# Shaping a minibinder for an ArsR family regulator

The target is an ArsR family transcriptional regulator from a Thermoprotei archaeon, possibly a single domain of the full protein.

Target sequence: MSEEYSRLVGNIALREIINSLKSGEKTVNAIVEDLKKVSPSGITPLAVELYLWLLQQKGYVQAKGSGPNATYTITDKWKELESKAAK

Starting binder, 91 residues: QTRRELIRDIIDALLFLFEDYEENGGEFDLSPYRYYLGEIASVSDDDDSFEQFIELLEELKEELEENAGDDDYADELIDALDAAIDILEAQ

Predicted structure:
Amino acid sequence: MSEEYSRLVGNIALREIINSLKSGEKTVNAIVEDLKKVSPSGITPLAVELYLWLLQQKGYVQAKGSGPNATYTITDKWKELESKAAK
Amino acid sequence: QTRRELIRDIIDALLFLFEDYEENGGEFDLSPYRYYLGEIASVSDDDDSFEQFIELLEELKEELEENAGDDDYADELIDALDAAIDILEAQ
Repeated sequence: MSEEYSRLVGNIALREIINSLKSGEKTVNAIVEDLKKVSPSGITPLAVELYLWLLQQKGYVQAKGSGPNATYTITDKWKELESKAAK
Repeated sequence: QTRRELIRDIIDALLFLFEDYEENGGEFDLSPYRYYLGEIASVSDDDDSFEQFIELLEELKEELEENAGDDDYADELIDALDAAIDILEAQ
């Protein structure tokens, strides 16, 4: 539903995390570095981890591996949600 | 990263997770915790505020475990609270 897309991307942190992952798979620390480019203060790695956890529970992001070196990617489910909202 | 920045960022993430829990049909009333999180976000980053934050998260976790038993959305929030508490206690 377009309401879910709008709510997710209306959260600036979620939007920028997703934007960071559009360029390829990344660790939490790589995502944090991308967020610093948009906002100099950035967002703490823990907050990024919590947002990624949420996106994983919804099926929009998936992780490879575990611990600090785990990497994250956008799933086809997210791409479908974004495509529907663009209509 | 200061303790204030950490607390603020965690509160922001938790408030979004509260919203998500409610959008998914969660029935536990999170309104008191929103109020208390707002109060903590407005105070200094001294040790009392940090401990008060941890105690609030532990209280919320316990309430969800006792009162939201078979609610899958509560389980997700409980897991997030555990992660937040663990990191706060390591600071």

The site centers on a target helix that displays Leu46, Leu50, Tyr51, Trp53 and Leu54, bordered by polar side chains and a loop containing Thr44. The binder faces it with helices 1 and 4.

All structures and outcomes here come from computed models of the interface, not from measurements. Each variant is compared with the working design, the best one so far. Mutated residues always belong to the binder, and the partners they touch belong to the target.

## Binder helices 2 and 1

Problem: Pro32, in helix 2, has no steady contact with the target. Is the Pro32→Ile variant predicted to bind more strongly than the starting design?

Solution: No, about equally, so it is not kept. Isoleucine makes no steady contact either, which probably leaves the interface indifferent to the swap.

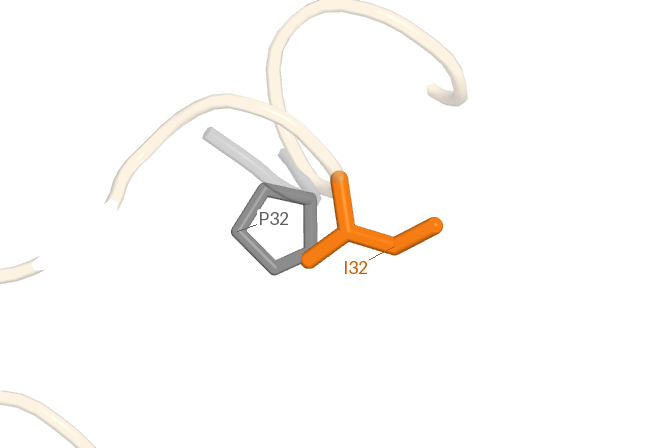
Pro32→Ile, with the old side chain gray and the new one orange; target residues, blue in these close-ups, are too distant to appear here. The close-ups each come from a single predicted structure, whose polar contacts are dashed; the text goes by what most predictions agree on, which may be fewer bonds.

Problem: Phe16, in helix 1, rests against the target's Arg7, Leu8, Asn11, Leu14 and Leu54. How would you characterize the modelled impact of Phe16→Met on the bound state?

Solution: It is predicted to be destabilized, and the mutation is dropped. The model cannot place this variant reliably, so its contacts offer no explanation.

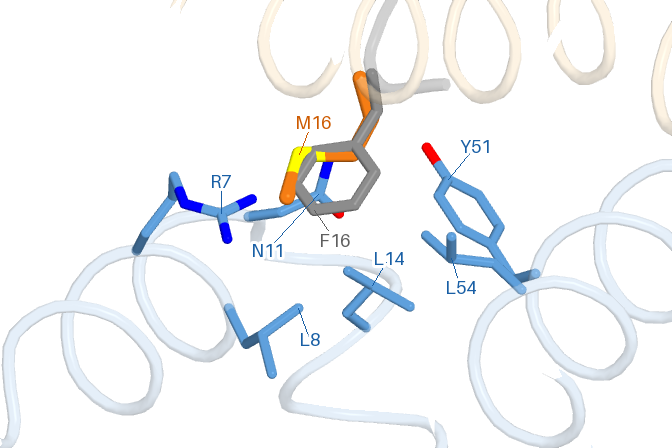
Phe16→Met with target Arg7, Leu8, Asn11, Leu14, Tyr51 and Leu54.

## Around target Leu50 and Thr44

Problem: Leu17 in helix 1 lies against Leu54, while in helix 4 Ala80 meets Trp53 and Ala83 grazes Leu50. Does Leu17→Ile + Ala80→Ile + Ala83→Arg help, hurt or do neither?

Solution: It helps greatly in the prediction, and this becomes the working design. Ile80 reaches both Leu50 and Trp53, Arg83 forms a salt bridge with Glu49, and Ile17 lightly brushes Leu50 and Leu54. Fuller hydrophobic packing and a new charge pair are plausible causes, though no single mutation can take the credit.

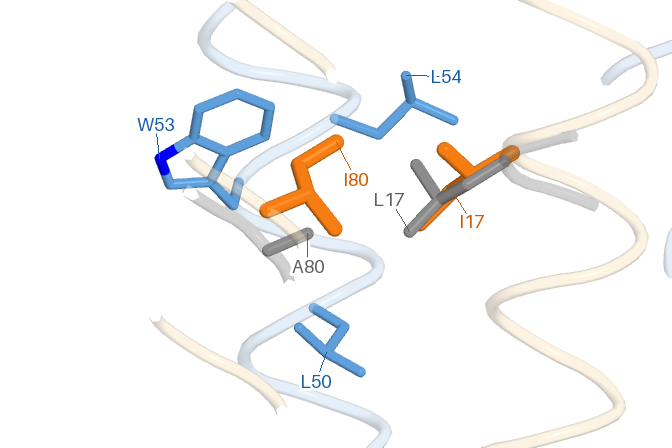
Ala80→Ile and Leu17→Ile with target Leu50, Trp53 and Leu54.

Problem: Ile17 just reaches Leu50 and Leu54, and Ala84 in helix 4 skims Leu50. What consequence does Ile17→Val + Ala84→Ser have for binding?

Solution: Predicted binding weakens, so neither stays. Val17 sits against Leu54, Ser84 still skims Leu50, and binder Ile10 loses target Leu46. A smaller side chain and an added hydroxyl may both suit this greasy patch poorly.

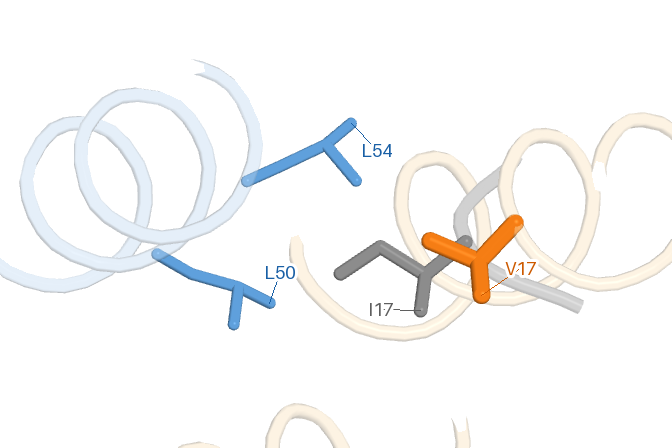
Ile17→Val with target Leu50 and Leu54.

Problem: In helix 1, Leu6 contacts Thr44 and Leu46, while Asp12 hardly reaches Tyr51. Is Leu6→His + Asp12→Phe an upgrade?

Solution: No, the model finds more of a sidegrade, and the working design stands. His6 keeps only Thr44, and Phe12 engages Tyr51 no more than aspartate does. A hydrophobic ring presumably adds little where it cannot bury itself.

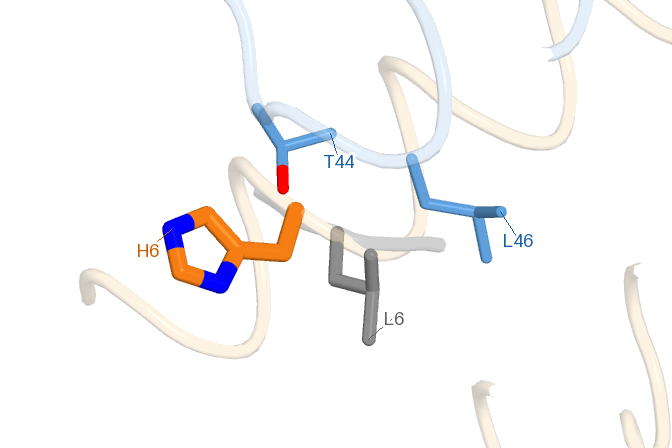
Leu6→His with target Thr44 and Leu46.

## Toward target Gln57 and Tyr51

Problem: Glu76, in helix 4, leans on Trp53 and Gln57. Is the Glu76→Arg variant expected to be a stronger binder?

Solution: No, it is predicted to be equivalent and is set aside. Arg76 hydrogen-bonds to the side chain and backbone of Gln57 but leaves Trp53. The gain and loss may cancel.

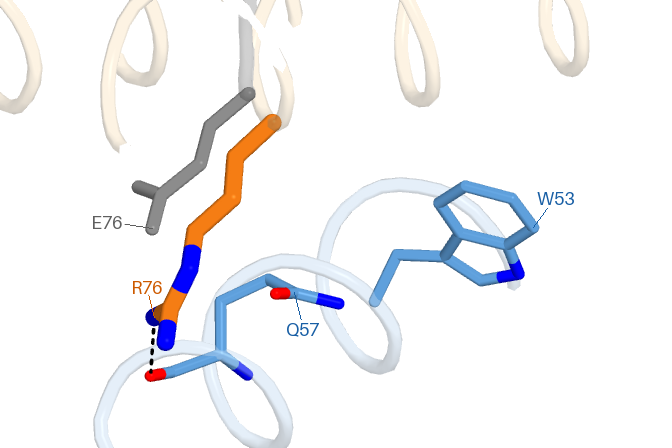
Glu76→Arg with target Trp53 and Gln57.

Problem: Asp12 grazes Tyr51, Phe16 spans the patch from Arg7 to Leu54, and Glu76 touches Trp53 and Gln57. How does Asp12→Leu + Phe16→Thr + Glu76→Gln affect the bound state?

Solution: Its predicted stability is essentially unaltered, and nothing is carried forward. Leu12 remains marginal, Thr16 hydrogen-bonds to Asn11 and meets Tyr51, and Gln76 adds a hydrogen bond to Gln57. The phenylalanine therefore seems replaceable, although opposing effects could be hidden in the trio.

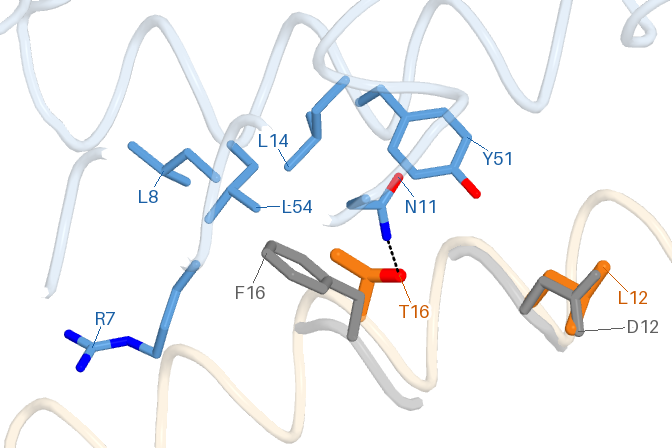
Phe16→Thr and Asp12→Leu with target Arg7, Leu8, Asn11, Leu14, Tyr51 and Leu54.

Problem: Phe16 still contacts Arg7, Leu8, Asn11, Leu14 and Leu54. Would you rate Phe16→Leu as helpful, harmful or neutral?

Solution: Helpful, by prediction, and Leu16 enters the working design. It settles against Tyr51 and Leu54, while binder Leu14 gains target Leu50 and binder Ala84 gains target Leu46. A compact, branched side chain may let the binder sit better on the central helix. Methionine's result suggests that hydrophobicity alone is not enough.

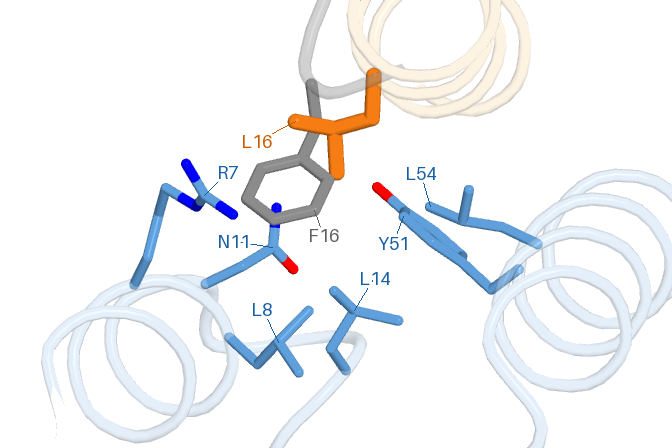
Phe16→Leu with target Arg7, Leu8, Asn11, Leu14, Tyr51 and Leu54.

## Binder helix 4 beside target Trp53

Problem: Tyr73, in helix 4, lies against Trp53. Glu76 now touches that ring and hydrogen-bonds to Gln57. What does Tyr73→Leu + Glu76→Asp do to binding?

Solution: Binding is computed to weaken, and the pair is discarded. Asp76 retains both partners, but Leu73 has no lasting target contact. Lost packing on Trp53 is a likely contributor, though the two mutations are not separated.

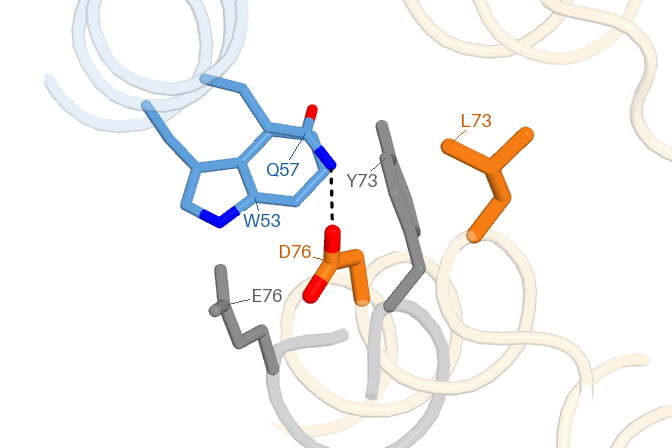
Glu76→Asp and Tyr73→Leu with target Trp53 and Gln57.

Problem: With Glu76 touching Trp53 and hydrogen-bonding to Gln57, is Glu76→Gln on its own an upgrade?

Solution: No, it is a predicted downgrade, so glutamate stays. Gln76 makes the same contacts, leaving no local explanation. Farther away, binder Glu23 loses its salt bridge to target Arg7 and binder Asp20 approaches the like-charged target Glu4, so a shifted pose may be responsible.

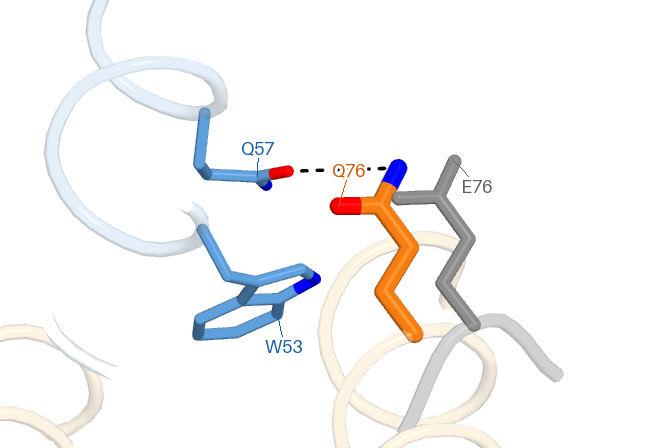
Glu76→Gln with target Trp53 and Gln57.

Problem: Glu23, in helix 1, pairs with Arg7; Tyr73 and Glu76 touch Trp53, and Glu76 also bonds to Gln57. Is the Glu23→Asp + Tyr73→Phe + Glu76→Met variant a stronger binder?

Solution: No, it is modelled as weaker and is not adopted. Asp23 preserves the salt bridge, but Phe73 loses steady contact and Met76 merely rests on Gln57. Binder Ile17 also leaves target Leu50 and Trp53. Thinner coverage of the tryptophan may account for the decline.

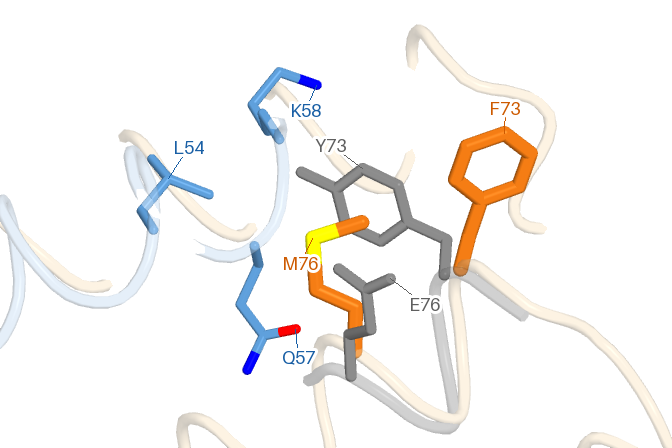
Glu76→Met and Tyr73→Phe with target Leu54, Gln57 and Lys58, the old binder superimposed on the new pose.

Problem: Gln1, at the binder's tip, now lacks a steady partner, Tyr73 contacts Trp53, and Arg83 pairs with Glu49. How would you describe the bound state after Gln1→Met + Tyr73→Met + Arg83→Lys?

Solution: It is destabilized in the prediction, and the working design is unchanged. Met1 finds Thr44 and Lys83 maintains the salt bridge, but Met73 falls away from Trp53. That loss is again a suspect, without being isolated.

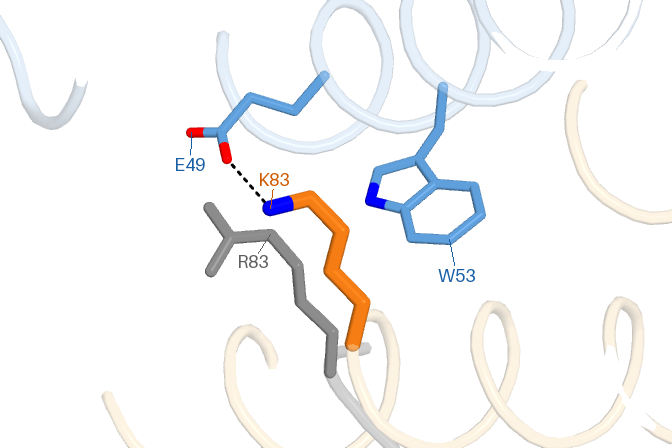
Arg83→Lys with target Glu49 and Trp53, the old binder superimposed on the new pose.

## Across binder helices 1 and 4

Problem: Leu6 touches Thr44, and Ile80 sits against Leu50 and Trp53. Does Leu6→Phe + Ile80→Leu help, hurt or leave things level?

Solution: It is predicted to help, and both mutations join the working design. Each keeps the same partners, but binder Leu77 now meets target Trp53 and binder Leu88 meets target Leu46, while binder Glu76 leaves Trp53. Helix 4 may be seating more snugly, though either mutation could be the cause.

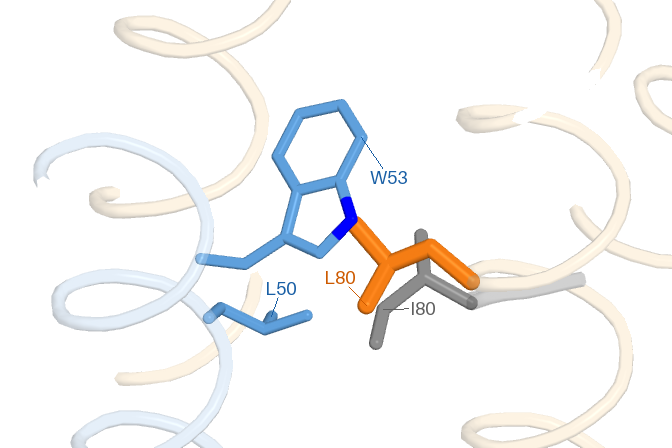
Ile80→Leu with target Leu50 and Trp53.

Problem: Leu16 contacts Tyr51 and Leu54, and Glu76 hydrogen-bonds to Gln57. What follows for binding from Leu16→Phe + Glu76→Ser?

Solution: Predicted binding becomes much weaker, and both are rejected. Phe16 regains its earlier partners and Ser76 hydrogen-bonds to Trp53 and Gln57, yet binder Ile10 loses target Leu50 and binder Glu23 loses its current salt bridge, to target Lys58. This fits the earlier preference for leucine at 16, although serine may share the blame.

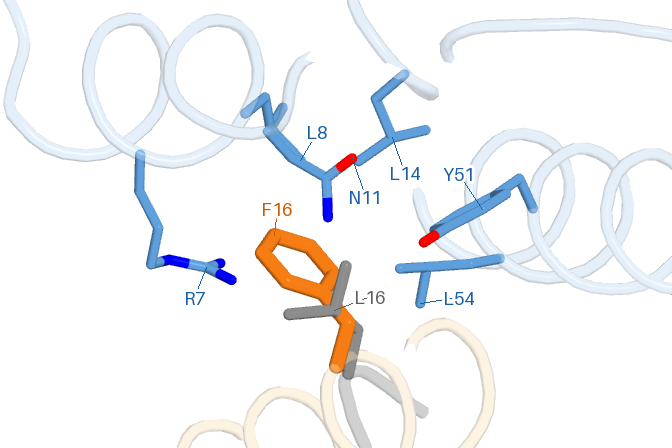
Leu16→Phe with target Arg7, Leu8, Asn11, Leu14, Tyr51 and Leu54.

Problem: Glu19, in helix 1, has no regular partner, while Tyr73 now lies against both Trp53 and Gln57. Is Glu19→Asp + Tyr73→Ser an upgrade?

Solution: No, the model gives a large downgrade, and the variant is dropped. Neither new residue holds a target contact, and binder Leu77 loses target Trp53. Position 73 is the likelier cause, since it had contacts to lose.

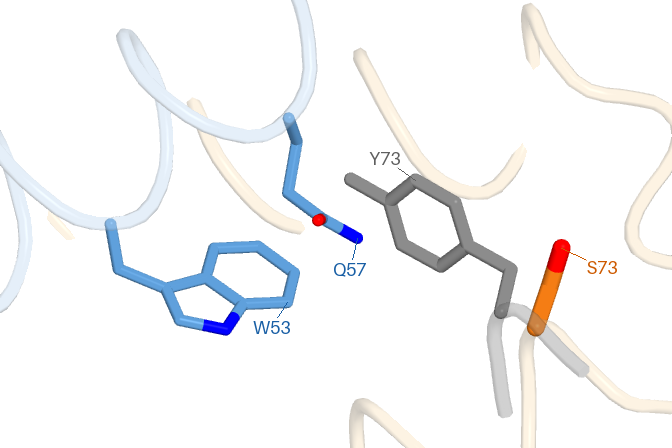
Tyr73→Ser, from the double variant, with target Trp53 and Gln57.

Problem: Tyr73 still rests on Trp53 and Gln57. Is the variant with only Tyr73→Ser a stronger binder than the working design?

Solution: No, it is predicted to be far weaker, so tyrosine stays. Ser73 has no stable contact, and binder Leu77 again loses target Trp53. This mutation alone suffices for a large loss. Since leucine, phenylalanine and methionine also lose contact here, in their combined variants, tyrosine's full reach, hydroxyl included, may be needed.

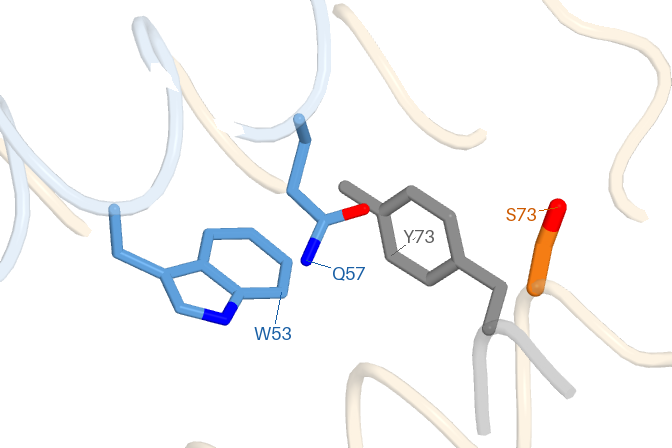
Tyr73→Ser alone with target Trp53 and Gln57.

## What this target wants

The best design carries Leu6→Phe + Phe16→Leu + Leu17→Ile + Ala80→Leu + Ala83→Arg. It is predicted to bind far better than the start, with a confidently modelled interface.

Final binder: QTRREFIRDIIDALLLIFEDYEENGGEFDLSPYRYYLGEIASVSDDDDSFEQFIELLEELKEELEENAGDDDYADELIDLLDRAIDILEAQ

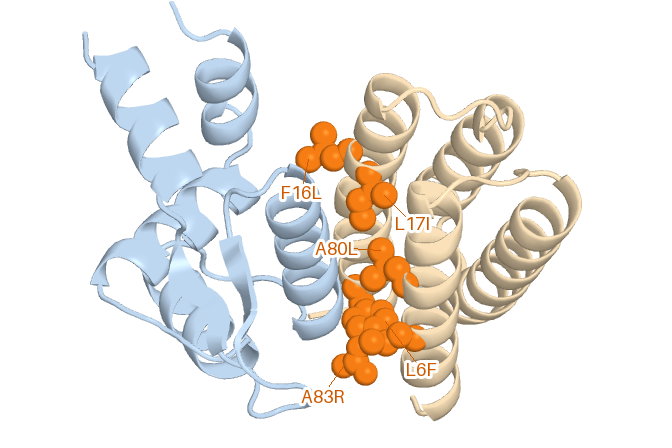
The final complex, with the target pale blue, the binder pale orange and side chains that differ from the start as orange spheres.

The predictions favor a hydrophobic face covering target Leu46, Leu50, Tyr51, Trp53 and Leu54. Binder helix 1 supplies Ile10, Ala13, Leu14, Leu16 and Ile17, with Phe6 beside target Thr44. Binder helix 4 supplies Leu77, Leu80, Ala84, Ile87 and Leu88. The clearest single-position preferences are leucine at 16 and tyrosine at 73, the latter lying against target Trp53 and Gln57.

At the rim, the favored design has complementary polar groups: binder Arg83 for target Glu49, binder Asp20 and Glu23 for target Lys58, and binder Glu76 for target Gln57.

The models argue against replacing binder Tyr73, using methionine or phenylalanine at 16, putting glutamine at 76 once Leu16 is present, or combining valine at 17 with serine at 84. Hydrophobic side chains at 12 and 32 show no predicted benefit, and extra hydrogen bonds do not by themselves ensure stronger predicted binding.